Biochemist: The target is a DUF2922 domain-containing protein from Ligilactobacillus, possibly just one domain of it. What site does our nanobody face?

Structural biologist: A patch of helix, strand and loops, with nonpolar side chains among polar ones. Every structure and outcome here is computed; none comes from a binding measurement.

Biochemist: The target reads: MKVRALNLGFKAADGKHHTLKLNNVSTNLDEGKLREAMNKLVELDMFQDKFGTKLYAETVSAKYVDTETQTVFTVED

The starting nanobody reads: QVQLQESGGGLVQAGGSLRLSCKASGISLRFLLTTWYRQAPGKERELVALIFPDGLTATVDSVKGRFTISRDNVQNTVYLEMNNLKPEDTAVYYCNAYDDRYDENYWGQGTQVTVSS

Backbone model:
């Protein structure tokens, strides 16, 4: 089974990379809207982790990631 | 406890309109990435529309111009307005809310939309 995710990559304020992942994106979303949304998230100062670190300090990338899963068997119970 | 409750589904004629609601309790949707997914019989679940915490929205090409996602922060509810419905829009529609601050996902139980010709 193939699934597609969209990974929105940011740099957090501590310099570490942070990814916002969208699952099951079977068709593409508008690139311009994605870029605008990511830039707006960077502008807002309301998304902090539990330590107070700003999660979206800088936009880095947007990537579609395809994952293929091949089931060997399933145990039903 | 965080709960999402979908409503507004039903049977509608082709060309008709419905508005789905996803009402949240226990968490404020204004901080969350809220997404409508749908799953038709025998098909994989697919993303339909999303609204970012900042209020920006996106929809997939197959529903562009027909479906609109919006959020009411006072009522803590996200809506999917569906116009010019087609039989291929028949599916169970699910609301998902994702809190990227804590890596937490919440799902509703789904609401059935059936579009007859």

Numbering is sequential along each chain, without an antibody scheme. Swaps are always in the binder, and each mutant is compared with the parent sequence, the best so far. With Thr57Tyr and Arg101Glu, would the binder hold the target more firmly?

Structural biologist: No, far less firmly, the prediction says, and no reliable pose emerges. In CDR2, Thr57 only grazes target Lys33, while CDR3's Arg101 lies against target Gln48 and Leu55. Reversing its charge near target Asp49 may hurt, but either swap could be responsible.

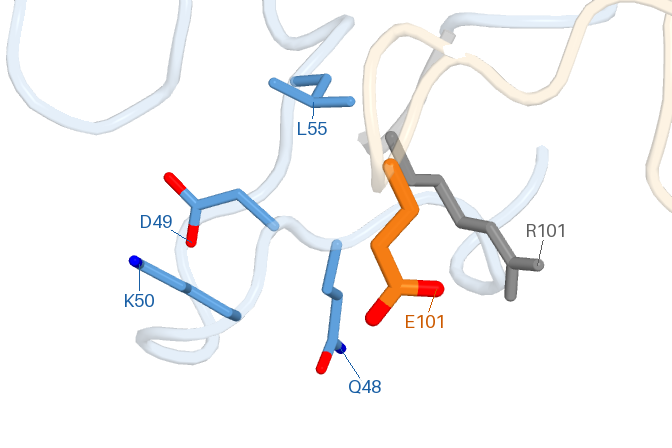
Arg101Glu on the parent's pose near target Gln48, Asp49 and Leu55, with the old side chain gray, the new orange and the target blue. Only one of the repeated predictions is pictured each time, with dashes for its possible hydrogen bonds; a bond that most other predictions lack is treated as absent in the text.

Biochemist: Is the effect of Leu56Tyr, Thr57Trp, Thr59Val and Arg101Thr on affinity positive, negative or null?

Structural biologist: Negative, as modelled. In CDR2, Leu56 rests on target Glu36 and Ala37; tyrosine trades Glu36 for Leu29, Lys33, Leu34 and a hydrogen bond to the Asp30 backbone. Trp57 finds no steady partner, Val59 stays marginal, and Thr101 loses target Leu55. The pose shifts and some framework contacts go, with no single swap to blame.

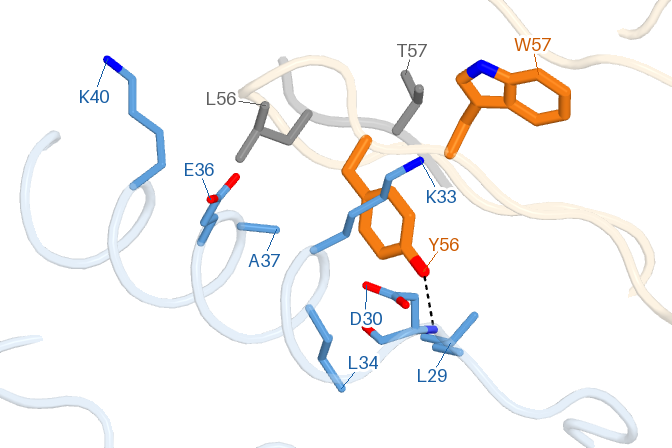
Leu56Tyr and Thr57Trp beside target Leu29, Asp30, Lys33 and Ala37.

Biochemist: Do Phe52Ser and Pro53Phe disrupt association?

Structural biologist: Yes, severely in the prediction, leaving the placement uncertain. In the parent's CDR2, Phe52 meets target Leu8 and Ala37, and Pro53 meets target Leu41 and Phe47. Moving the aromatic ring along by one residue apparently cannot replace that nonpolar fit.

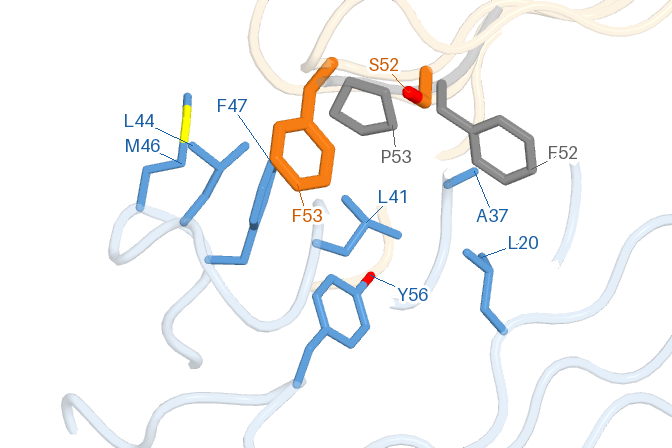
Phe52Ser and Pro53Phe on the parent's pose, near target Ala37, Leu41 and Phe47.

Biochemist: Would Phe52Val alone give a firmer hold?

Structural biologist: No, a much weaker one is predicted, without a dependable pose. Valine is nonpolar too, but probably too short to span target Leu8 and Ala37.

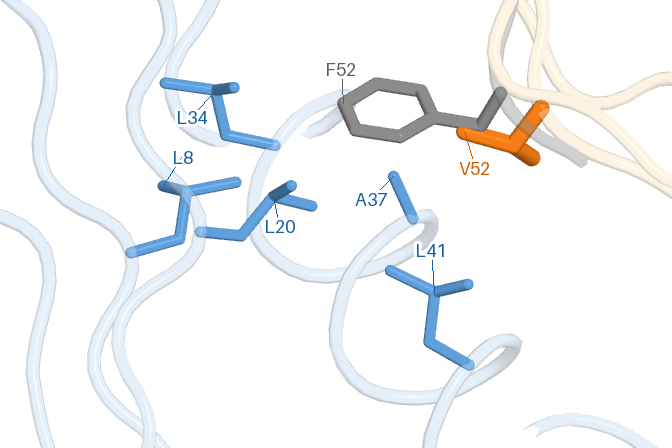
Phe52Val among target Leu8, Leu20 and Ala37.

Biochemist: How does Phe52Trp affect affinity?

Structural biologist: Positively, by prediction, so it enters the parent sequence. The larger ring keeps target Leu8 and Ala37 and adds Leu20 and Leu41, plausibly filling more of the hydrophobic pocket, although binder Leu50 loses target Leu22.

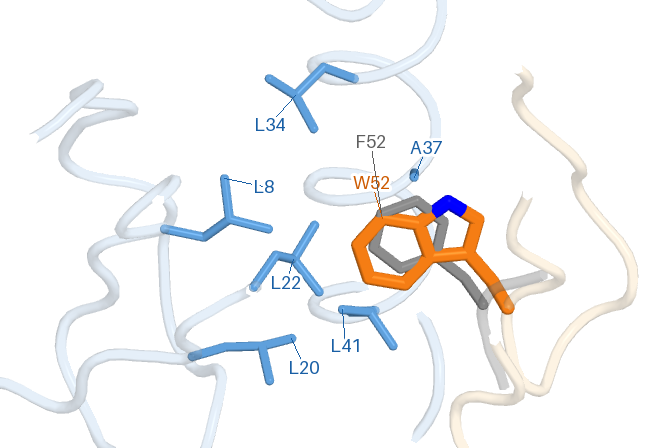
Phe52Trp among target Leu8, Leu20, Ala37 and Leu41.

Biochemist: Does Pro53Leu disrupt association?

Structural biologist: Yes, the computed loss is large, and the binder has no convincing position. Proline sits against target Phe47. Leucine is also hydrophobic, so proline's compact shape or backbone restraint may be what counts.

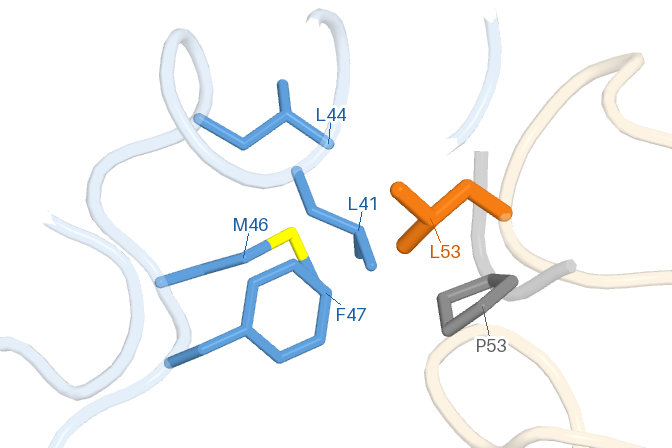
Pro53Leu on the parent's pose, near target Leu41 and Phe47.

Biochemist: Would Leu56Thr with Tyr102Phe tighten the hold?

Structural biologist: Yes, in the model, and both carry forward. Thr56 keeps target Glu36 and Ala37, and CDR3's Phe102 keeps target Lys50. Elsewhere, binder Asp61 gains a backbone hydrogen bond with target Asn28, and Trp52 exchanges target Leu8 for Leu34. Neither swap's own contacts explain the gain.

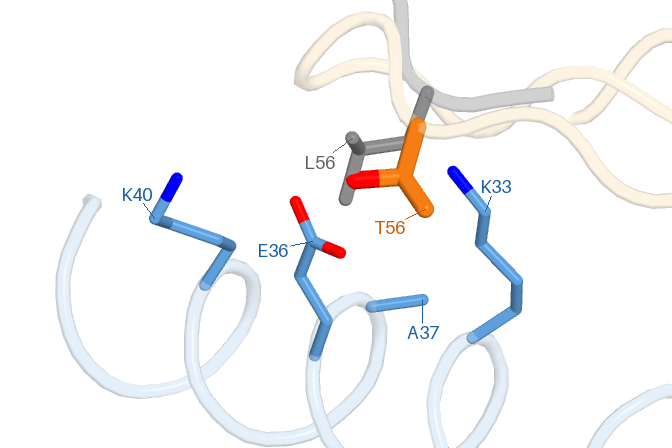
Leu56Thr beside target Glu36 and Ala37.

Biochemist: What is the effect of Leu33Asn on affinity?

Structural biologist: Strongly negative in the prediction, with no trustworthy pose. This CDR1 leucine only brushes target Leu20 and Leu22, but a polar amide may be costly beside those greasy side chains.

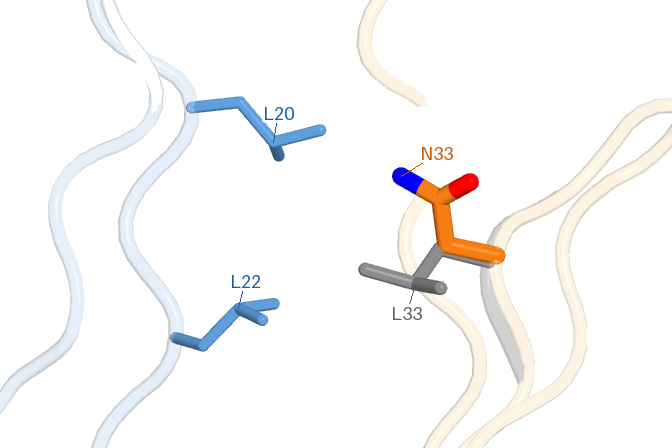
Leu33Asn on the parent's pose, near target Leu20 and Leu22.

Biochemist: Is association disrupted by Trp52Ile?

Structural biologist: Yes, it is predicted to weaken. Isoleucine keeps target Ala37 and trades Leu34 for Leu41, while binder Leu50, Pro53 and Arg101 each lose a nonpolar partner. A branched chain seems to support the surrounding interface less well than a broad ring.

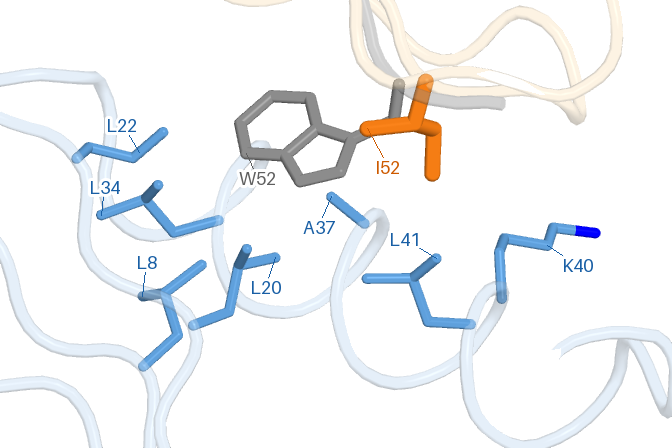
Trp52Ile among target Leu34, Ala37 and Leu41.

Biochemist: Would the binder hold more firmly with Pro53Lys?

Structural biologist: No, much less firmly, as computed. Proline nestles against target Leu41 and Phe47, whereas lysine has no lasting contact and the binder sits differently. A flexible, charged chain probably suits that nonpolar spot poorly.

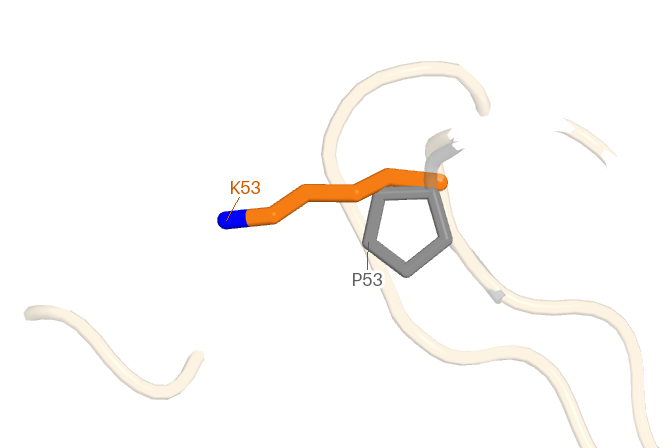
Pro53Lys with the old binder laid onto the new pose, and no target residue close enough to draw.

Biochemist: Which way does Trp52Phe move affinity?

Structural biologist: Upward, in the prediction, and it joins the parent sequence. Phenylalanine keeps target Ala37 and recovers Leu8 in place of Leu34. Tryptophan wins the earlier comparison, but positions 56 and 102 have since changed, so the preferred ring may depend on context.

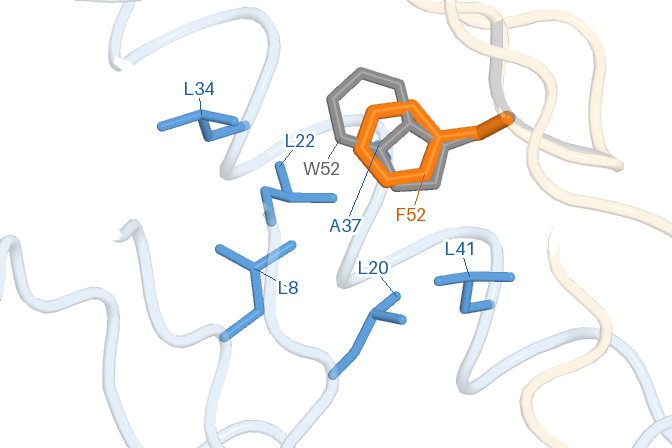
Trp52Phe among target Leu8, Leu34 and Ala37.

Biochemist: Do Arg30Asp, Phe31Gly, Thr56Ile and Phe102Tyr together disrupt association?

Structural biologist: No, they are predicted to promote it, and all carry forward. In CDR1, position 30 has no steady partner either way, and Gly31 gives up target Met46, merely skimming Phe47. Ile56 keeps target Glu36 and Ala37 and swaps Lys33 for Lys40, while Tyr102 stays on Lys50. Binder Phe52 adds target Leu22, and binder Asp54's backbone hydrogen-bonds to Lys40. CDR2 may be better seated, but the credit cannot be divided.

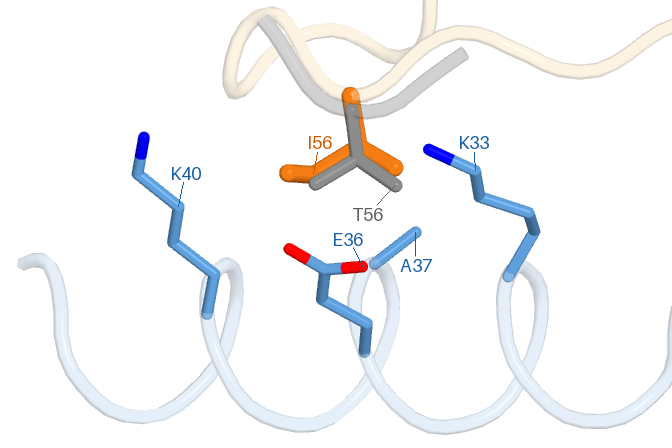
Thr56Ile beside target Glu36, Ala37 and Lys40.

Biochemist: Would Phe52Glu with Arg101Leu strengthen the hold?

Structural biologist: No, the modelled hold is far weaker and the pose unresolved. Phe52 lies among target Leu8, Leu22 and Ala37, where burying a charge is probably expensive. Replacing Arg101, which meets target Phe47, Gln48 and Leu55, may contribute too.

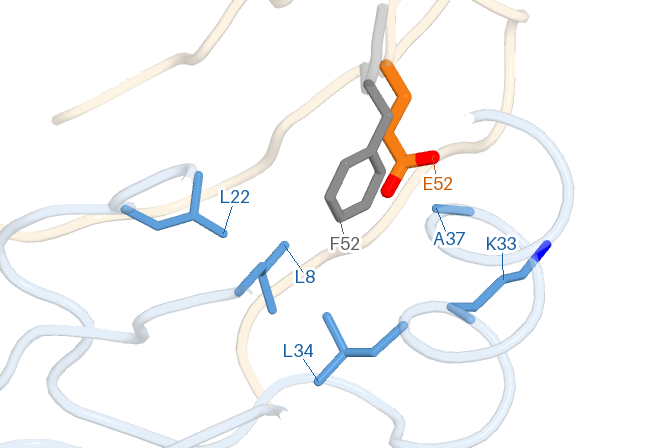
Phe52Glu on the parent's pose, near target Leu8, Leu22 and Ala37.

Biochemist: Is the effect of Tyr102Gln positive, negative or null?

Structural biologist: Sharply negative for predicted affinity. Tyrosine lies along target Lys50, but glutamine keeps no stable contact, and the hydrogen bonds from binder Asp54 to target Lys40 and from binder Asp61 to target Asn28 disappear. Either aromatic ring seems to give the lysine a surface that glutamine cannot.

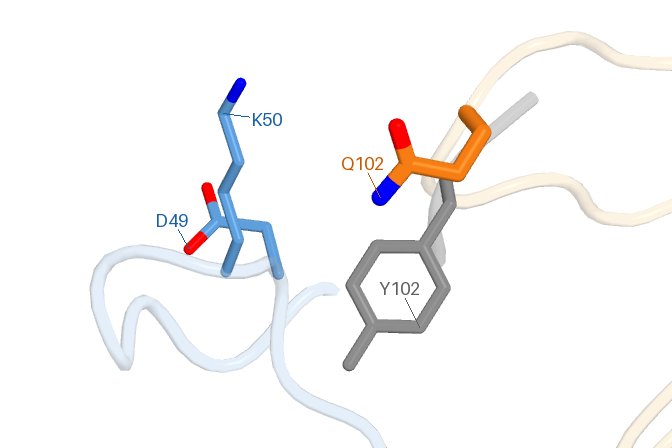
Tyr102Gln beside target Asp49 and Lys50.

Biochemist: Does Ile56Pro disrupt association?

Structural biologist: Yes, heavily, according to the model, which cannot place the binder with confidence. Isoleucine covers Glu36, Ala37 and Lys40 on the target helix. Proline lacks a backbone NH and may distort CDR2 here.

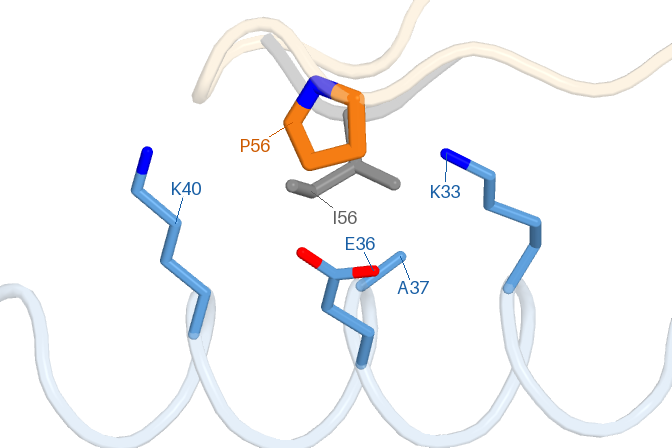
Ile56Pro on the parent's pose, near target Glu36, Ala37 and Lys40.

Biochemist: Would Leu33Asp, Thr57Tyr, Thr59Ser and Arg101Gly make the hold firmer?

Structural biologist: No, it is expected to be far looser, with no credible pose. Both threonines are peripheral, but Leu33 meets target Leu22, and glycine removes the side chain facing target Phe47, Gln48 and Leu55. The result echoes Leu33Asn, though these swaps cannot be separated.

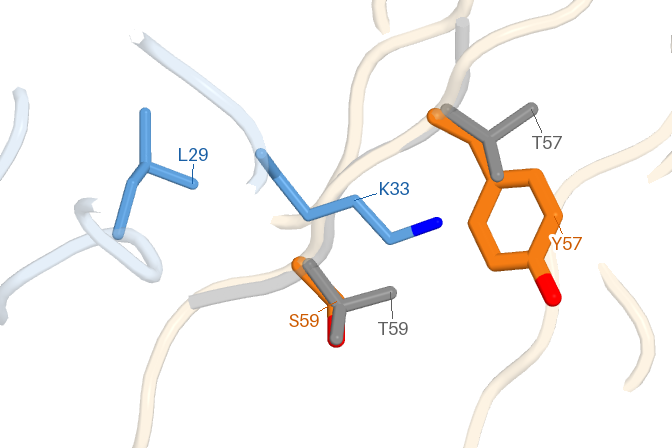
Thr57Tyr and Thr59Ser on the parent's pose, near target Leu29 and Lys33.

Biochemist: What does Gly31Ser do to affinity?

Structural biologist: The predicted effect is strongly negative. Both residues just skim target Phe47, yet binder Phe52 loses target Leu22, and binder Asp54 and Ile56 lose contacts with target Lys40. Local contacts don't explain this, and size alone seems unlikely, since earlier parents carry phenylalanine here.

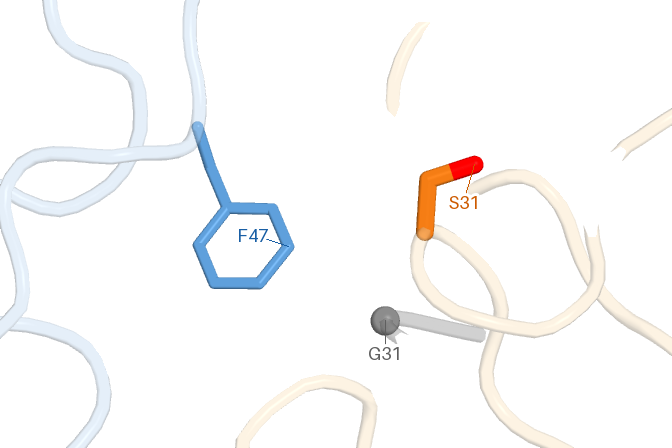
Gly31Ser beside target Phe47.

Biochemist: Which design is best overall?

Structural biologist: The one differing from the start by Arg30Asp, Phe31Gly and Leu56Ile. Its predicted binding is far better, and its modelled interface is confident: QVQLQESGGGLVQAGGSLRLSCKASGISLDGLLTTWYRQAPGKERELVALIFPDGITATVDSVKGRFTISRDNVQNTVYLEMNNLKPEDTAVYYCNAYDDRYDENYWGQGTQVTVSS

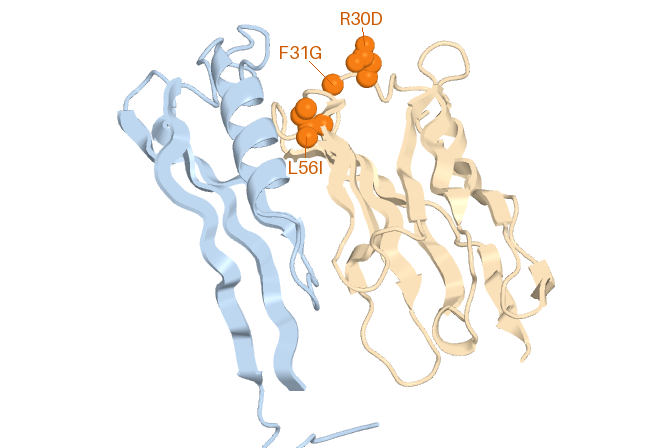
The final complex, with the target pale blue, the binder pale orange and side chains differing from the start as orange spheres.

Biochemist: So what does this target want from a binder?

Structural biologist: The predictions favor a nonpolar core built on CDR2: an aromatic ring at 52 against target Leu8, Leu22 and Ala37, and proline at 53 against target Leu41 and Phe47. Position 56 accommodates leucine, threonine or isoleucine along the helix. They also favor binder Leu33 beside target Leu22, an aromatic at 102 on target Lys50, and glycine over serine at 31. Arg101 looks worth keeping, though it is never swapped alone.

Untested but present in the final model are the hydrogen bonds from binder Tyr37, Glu46, Leu47 and Asp61 to the target's Asn23 to Asn28 stretch, and from binder Asp100 to target His18 and Tyr56.

The predictions argue against nonaromatic residues at 52, replacing Pro53, polar residues at 33, proline at 56 and glutamine at 102.